Student: What kind of surface does this minibinder cover on its target?

Tutor: A mostly helical one, with nonpolar side chains among charged residues and short loops. The target is a winged helix-turn-helix transcriptional regulator from Puniceicoccales. All structures and binding outcomes here come from computational prediction, not measurement.

Student: Here is the target: MEHLTIDEEDLARCLWTIGDVTRLRILELLPGSPDCSEGKNVSQIADELDLKQSTVSNHLARMRTLGIVRHTKQCRDVYYWIDPERAEQIEAQLRKALKLG

And here is the 83-residue starting binder: SEEEDDDDETVEELMANLKLWFPFMSVLVRRSGNKDLKEMLKKVEKAYKEVMKRGDEEELRELKRKFFAFLLEILRINREAQS

Modelled complex:
């Protein structure tokens, strides 16, 4: 019997973090690119979801720790976006774990 | 630790998240074709139905941790089946 690999542990933590109804609502608001015109800051996300900014910031921080979400300062404001390269990595890991070729 | 627990999760949020996860894990187990996982799922389902019916916060948090442990087991067994 072999250990769960580092990639599989990473997958489990990513799935567990994404598999939260509030974090899924946040992800639905975020673009898949660092384009400032489509990004949202903490205040905008909190207003749209009727959540405290501290709550949104904590959820974003958890997803940032795993690389799922990134932020940018390119527009002199902090905007968040889903890292598409990380998302593709997670999808590939999930397909492998589910034996979907 | 932060990855283990969302301390500000309400009972309603805990229940919504468990309702999200139970069907998903059921699909993962079914696709695995593994008898041991299917048997474990039956026990998980029984606990899930009982805990969700009572709605006790401490039991819900414990069930959530057991769900994560089960996810790890599903992933481990699926990899072993490939090797």
């Amino acid at each position: 019997m072999e250990h769960l690999t580092i990639d599989e542990e990473d997958l489990a933590r990513c799935l567990w973090t994404i598999g939260d109804v509030t974090r899924l609502r946040i992800l639905e608001l975020l673009p898949g690119s660092p384009d400032c015109s489509e990004g949202k800051n903490v205040s905008q996300i909190a207003d749209e979801l009727d959540l405290k900014q501290s709550t949104v910031s904590n959820h974003l921080a958890r997803m940032r720790t795993l690389g799922i979400v990134r932020h940018t300062k390119q527009c002199r404001d902090v905007y968040y976006w889903i890292d598409p390269e990380r998302a593709e990595q997670i999808e590939a890991q999930l397909r492998k774990a589910l034996k979907l070729g | 630790s932060e990855e283990e627990d969302d301390d500000d999760e309400t009972v309603e949020e805990l229940m919504a998240n468990l309702k999200l996860w139970f069907p998903f894990m059921s699909v993962l187990v079914r696709r695995s074709g593994n008898k041991d996982l299917k048997e474990m799922l039956k026990k998980v389902e029984k606990a899930y139905k009982e805990v969700m019916k009572r709605g006790d916060e401490e039991e819900l948090r414990e069930l959530k941790r057991k769900f994560f442990a089960f996810l790890l087991e599903i992933l481990r067994i699926n990899r072993e089946a490939q090797s």

Each variant is compared with the reference, the best design so far. Does the F24->L variant weaken or strengthen the association with the target?

Tutor: It is predicted to do neither, so the starting design stays the reference. At this position in binder helix 1, neither phenylalanine nor leucine makes a lasting target contact in this design, which may be why the smaller nonpolar side chain serves equally well.

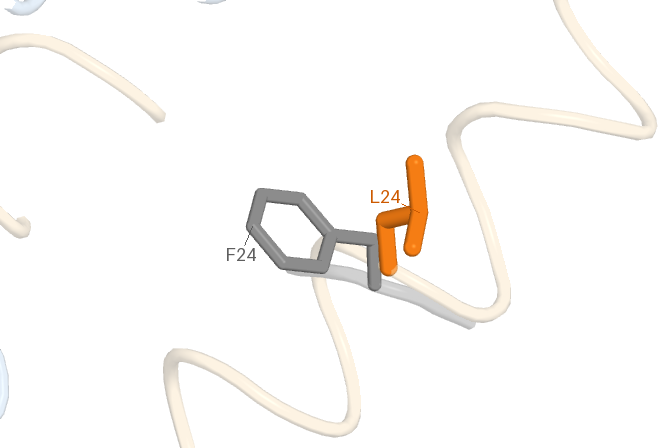
F24->L, with the old side chain gray and the new one orange; target residues, blue in the close-ups, are too distant to appear here. The close-ups each come from a single predicted structure, whose polar contacts are dashed; the text follows the consensus of the predictions, so the two can differ.

Student: Suppose E3->Q is introduced. What happens to binding?

Tutor: Probably little, the predictions say. Binder E3, in the N-terminal loop, forms a salt bridge with target R13, whereas neutral glutamine finds no regular partner. Binder R79 also loses its contact with target T5. Both interactions seem dispensable.

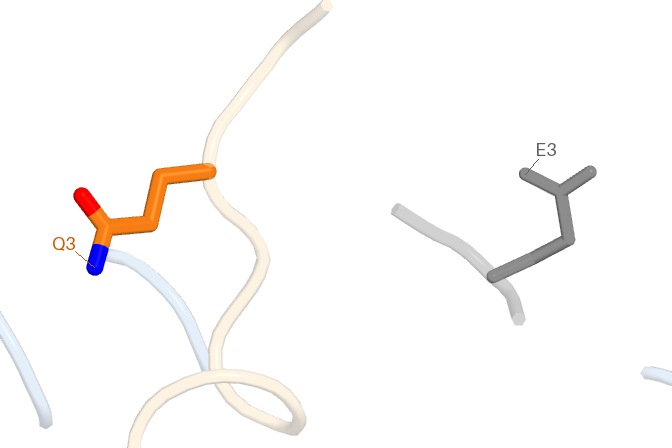
E3->Q, with the old binder overlaid on the new pose and no target residue near enough to draw.

Student: Describe the change in predicted affinity from R76->K.

Tutor: Predicted affinity holds steady. The arginine, in binder helix 3, rests against target L4. Lysine keeps the positive charge and that contact, and also touches target E2 and hydrogen bonds to its backbone. Binder L72 reaches target A12 as well. Added contacts need not make a better design, and R76 stays.

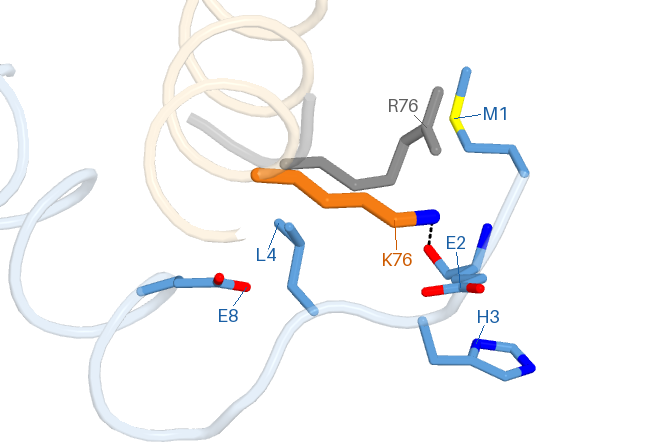
R76->K beside target M1, E2, H3, L4 and E8.

Student: How do you rate E3->A as a mutation?

Tutor: Most likely neutral for predicted binding. Like glutamine, alanine gives up the salt bridge to target R13, and binder R79 again leaves target T5. Since even a methyl group suffices, this loop side chain appears to contribute little.

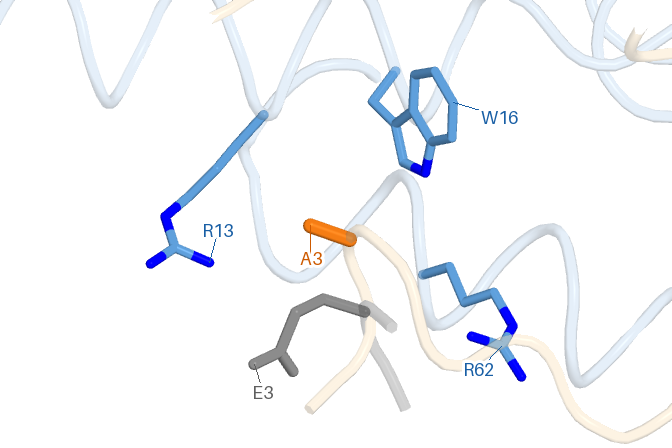
E3->A with target R13, W16 and R62.

Student: Would ordering L71->T give me a better binder than I have now?

Tutor: No, a far worse one is predicted. L71, in binder helix 3, sits against target A12, and with threonine the binder cannot be placed reliably. Threonine is shorter, polar and less suited to a helix, so it may spoil both the nonpolar fit and the helix that presents it.

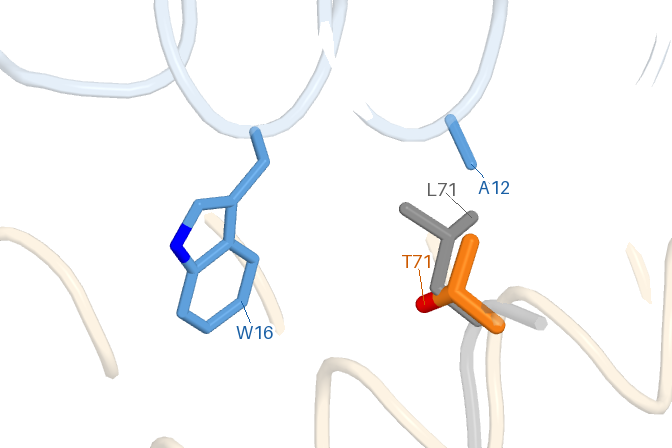
L71->T with target A12 and W16.

Student: Does L20->I weaken or strengthen the association?

Tutor: It weakens the predicted association. L20, in binder helix 1, lies against target loop residues G19 and D20. The variant has no trustworthy bound arrangement, so its contacts are unknown. Isoleucine is similarly nonpolar but branches nearer the backbone, which suggests that shape matters here.

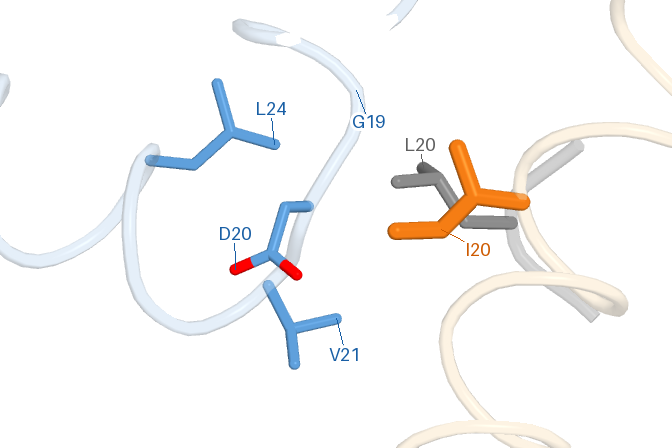
L20->I with target G19, D20, V21 and L24.

Student: Suppose the binder carries R31->G. What happens then?

Tutor: Binding is expected to weaken. R31, in binder helix 1, only grazes target L98 and L100, yet with glycine the binder's placement becomes uncertain. Such light contacts hardly explain the loss. Glycine's flexibility may destabilize the helix.

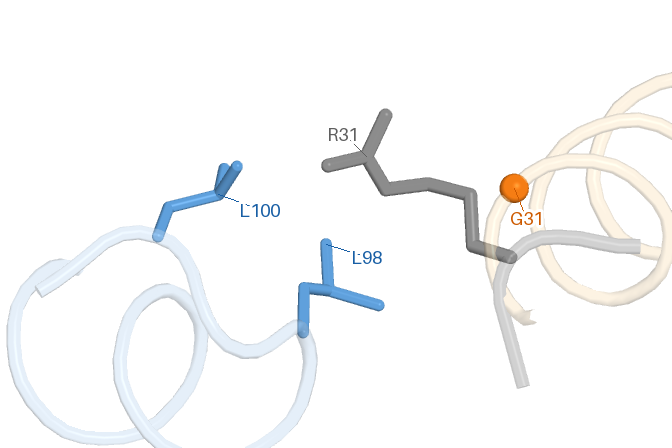
R31->G with target L98 and L100.

Student: How does predicted affinity change with D6->E?

Tutor: Predicted affinity stays about level, so D6 remains. This binder loop aspartate forms a salt bridge with target R62 but lies near the negative target D20. The longer glutamate keeps both features, leans on target R62 and adds a salt bridge to target R23. Exposed charge pairs often yield little, since water competes for them.

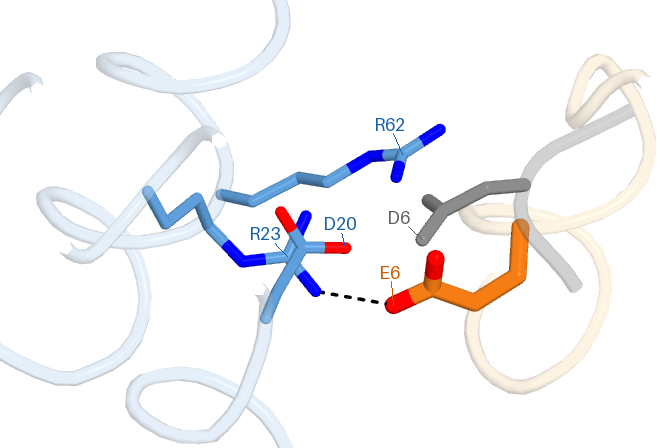
D6->E with target D20, R23 and R62.

Student: Rate L20->Q for its effect on binding.

Tutor: Harmful, by prediction. Where the binder's leucine covers target G19 and D20, glutamine brings a polar amide, and no dependable complex emerges. With isoleucine also losing, the site seems to want both leucine's shape and its nonpolar character.

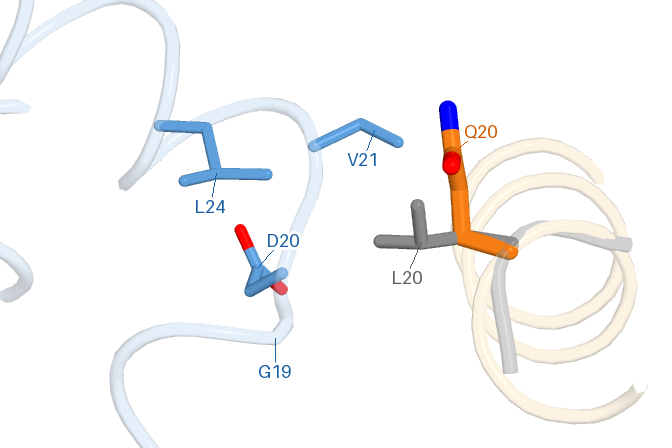
L20->Q with target G19, D20, V21 and L24.

Student: Would W21->R get me a better binder?

Tutor: Yes, a better one is predicted, and it becomes the reference. W21, in binder helix 1, lies against target L15, W16 and G19 and hydrogen bonds to the G19 backbone. Arginine keeps that bond and the packing against target W16, gives up the other packing, and adds a hydrogen bond to the W16 backbone. Its guanidinium group is well suited to backbone carbonyls, which plausibly outweighs its closeness to the positive target R23.

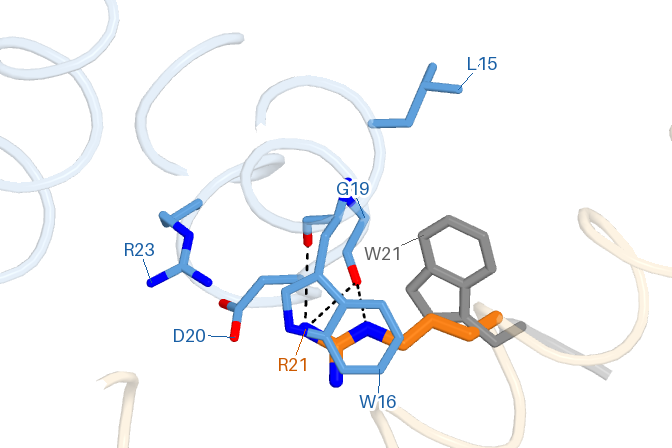
W21->R with target L15, W16, G19, D20 and R23.

Student: With R21 in place, does F68->H weaken or strengthen the association?

Tutor: It weakens the modelled association. F68, in binder helix 3, spans target A12, R13 and W16, while histidine reaches only W16. Binder R31 also loses a hydrogen bond to the backbone of target L98. The smaller, more polar ring probably covers this helical face less well.

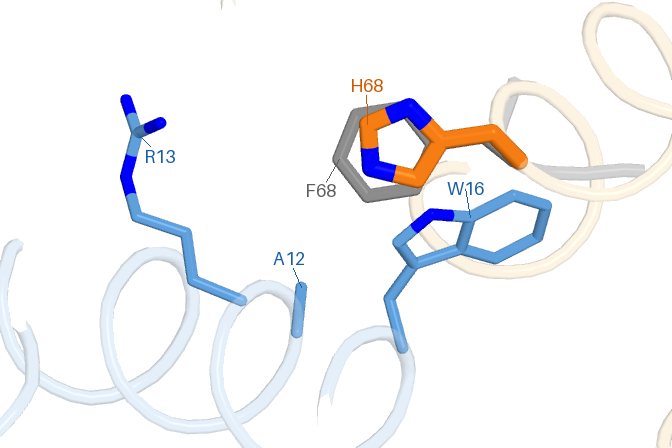
F68->H with target A12, R13 and W16.

Student: Suppose N78->I goes in. What happens to binding?

Tutor: It is predicted to improve greatly, and the reference now carries both R21 and I78. The asparagine, in binder helix 3, only brushes target A97 and K99, whereas isoleucine settles against A97. Elsewhere, binder D5 gains a backbone hydrogen bond to target R62, and binder L72 meets target E9. A nonpolar side chain suits alanine's methyl group, and securing this end of the helix may help seat the whole binder.

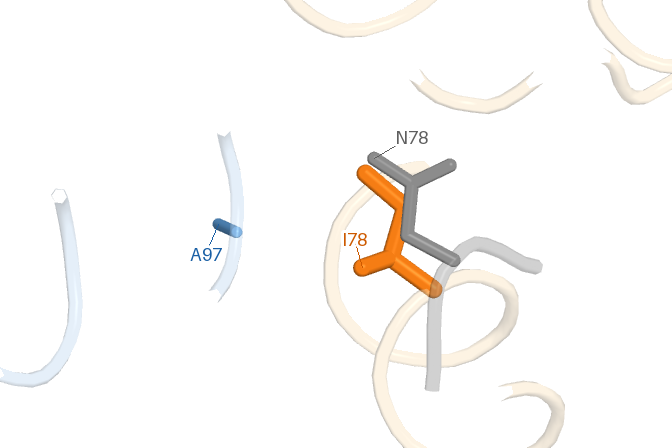
N78->I with target A97.

Student: Describe the change in predicted affinity from L20->I on this reference.

Tutor: Predicted affinity falls sharply. The binder's leucine touches target G19, D20 and L24. Isoleucine keeps G19 but trades D20 and L24 for V21. That shift supports the idea that its branching fits this site poorly.

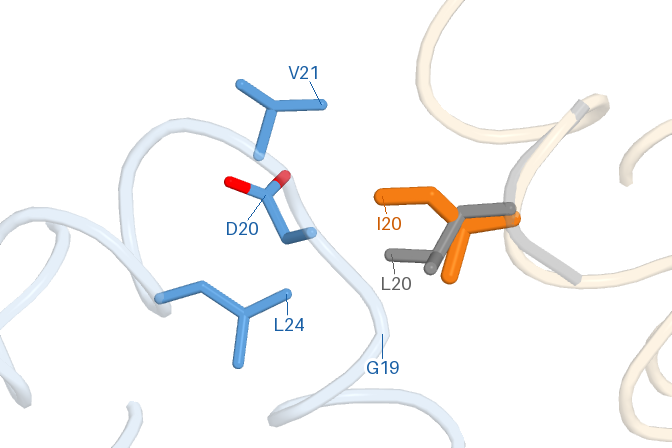
L20->I among target G19, D20, V21 and L24.

Student: How would you rate E2->P?

Tutor: Neutral for computed binding, so it is not adopted. Binder E2, in the loop, scarcely reaches target R13, while proline rests against it. A small contact so near the chain's end probably adds little.

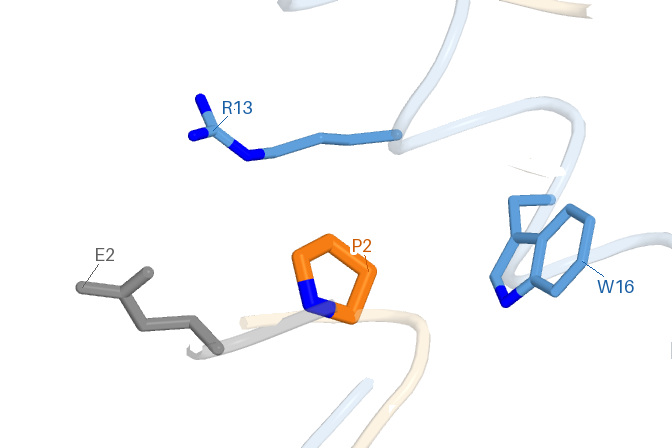
E2->P with target R13 and W16, the old binder overlaid on the new pose.

Student: Would ordering R79->H give me a better binder?

Tutor: No, an equivalent one is expected, and R79 stays. This arginine in binder helix 3 lies along target E8 and forms a salt bridge with it. Histidine keeps the packing and substitutes a hydrogen bond, so either polar partner seems to satisfy that glutamate.

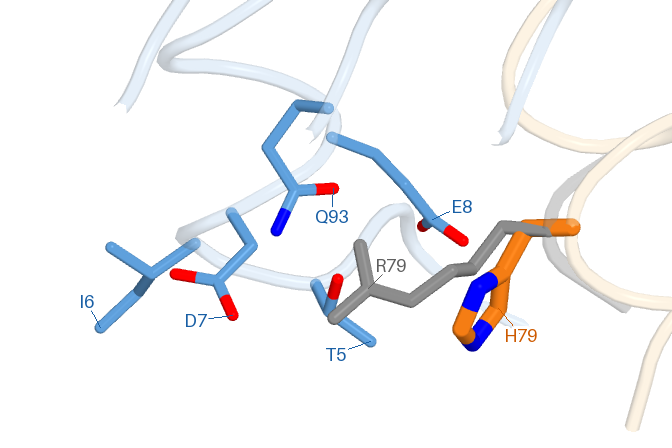
R79->H with target T5, I6, D7, E8 and Q93.

Student: Does E3->Q weaken or strengthen the association in the present reference?

Tutor: Neither, as modelled. Binder E3 now just skims target W16, and glutamine has no persistent contact. The backbone hydrogen bond from binder D5 to target R62 disappears without evident cost, so it is probably not the main reason N78->I helps.

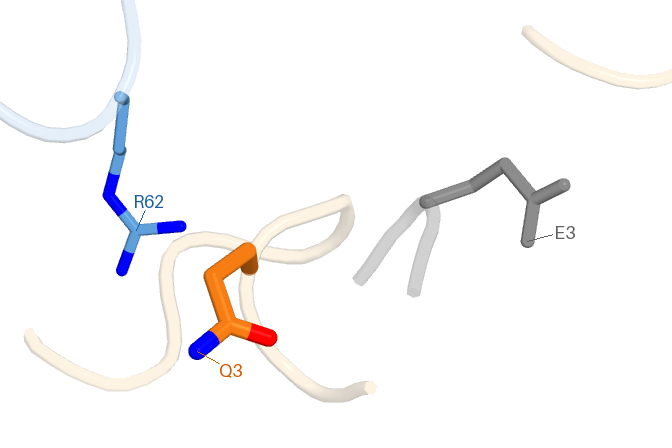
E3->Q with target R62, the old binder overlaid on the new pose.

Student: Suppose V27->K is introduced. What becomes of binding?

Tutor: It is predicted to weaken greatly. V27, in binder helix 1, makes only glancing contact with target L98, and lysine makes none that lasts. Binder L72 loses target E9, while binder R76 picks up target M1. These changes do not readily explain so large a loss. A long, charged side chain may disturb how the binder's own helices fit together.

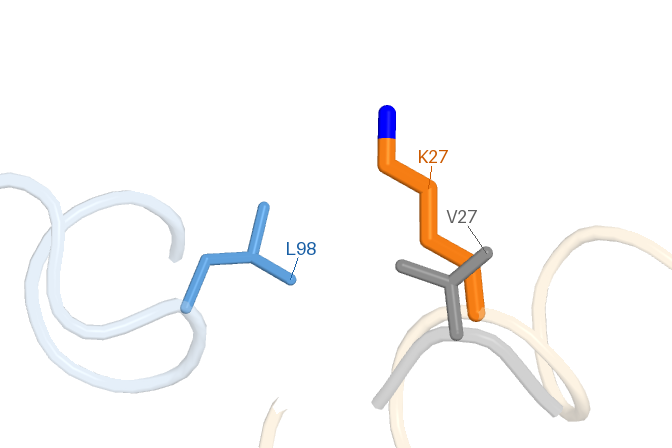
V27->K with target L98.

Student: What does Q82->K do to predicted affinity?

Tutor: Predicted affinity drops steeply. Q82, at the end of binder helix 3, lies against target K96 and hydrogen bonds to its backbone. Lysine keeps the packing but loses the bond. That loss may be responsible, perhaps along with placing a positive charge beside a target lysine.

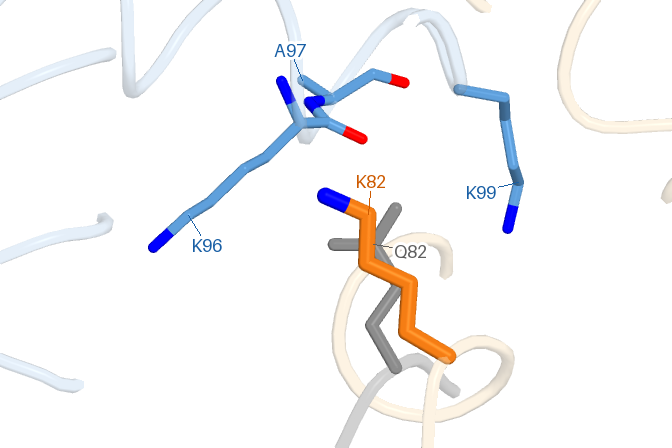
Q82->K with target K96, A97 and K99.

Student: Rate F24->Y as a mutation.

Tutor: Very harmful, according to the prediction. In this reference, binder F24 nestles against target L15 and L94. Tyrosine keeps L15 and hydrogen bonds to its backbone, but loses L94. Binder R21 gains packing against target G19, and binder D5 loses its bond to target R62. The added hydroxyl probably fits poorly between the leucines, despite finding a partner. The tolerance of F24->L is consistent with a nonpolar preference, though that result comes from the starting design.

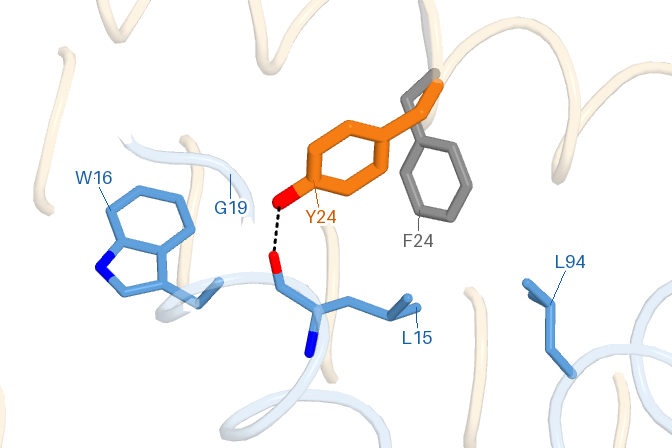
F24->Y with target L15, W16, G19 and L94.

Student: Which design comes out best overall?

Tutor: The one carrying W21->R and N78->I. It is predicted to bind far better than the start, and its interface is modelled with confidence. Its sequence is: SEEEDDDDETVEELMANLKLRFPFMSVLVRRSGNKDLKEMLKKVEKAYKEVMKRGDEEELRELKRKFFAFLLEILRIIREAQS

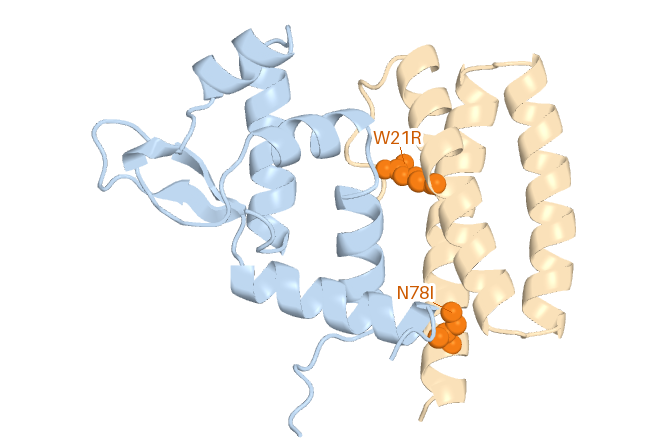
The whole final complex, with the target pale blue, the binder pale orange and the side chains from W21->R and N78->I as orange spheres.

Student: So what does this target want from a binder?

Tutor: The predictions favor well-fitted nonpolar side chains, supported by hydrogen bonds to the target's backbone. In binder helix 1, that means leucine at 20 against target G19, D20 and L24, arginine at 21 bonding to the backbone of target W16 and G19, and phenylalanine at 24 against target L15 and L94. In binder helix 3, they favor F68 and L71 over target A12 and W16, isoleucine at 78 against target A97, and glutamine at 82 for the backbone of target K96.

They disfavor the more polar replacements tried at binder positions 20, 24, 68 and 71, along with isoleucine at 20, lysine at 27 or 82, and glycine in place of R31, which in the final design bonds to the backbone of target L98 and K99. Binder positions 2, 3, 6, 76 and 79 accept the mutations tried, but extra contacts there bring no predicted gain.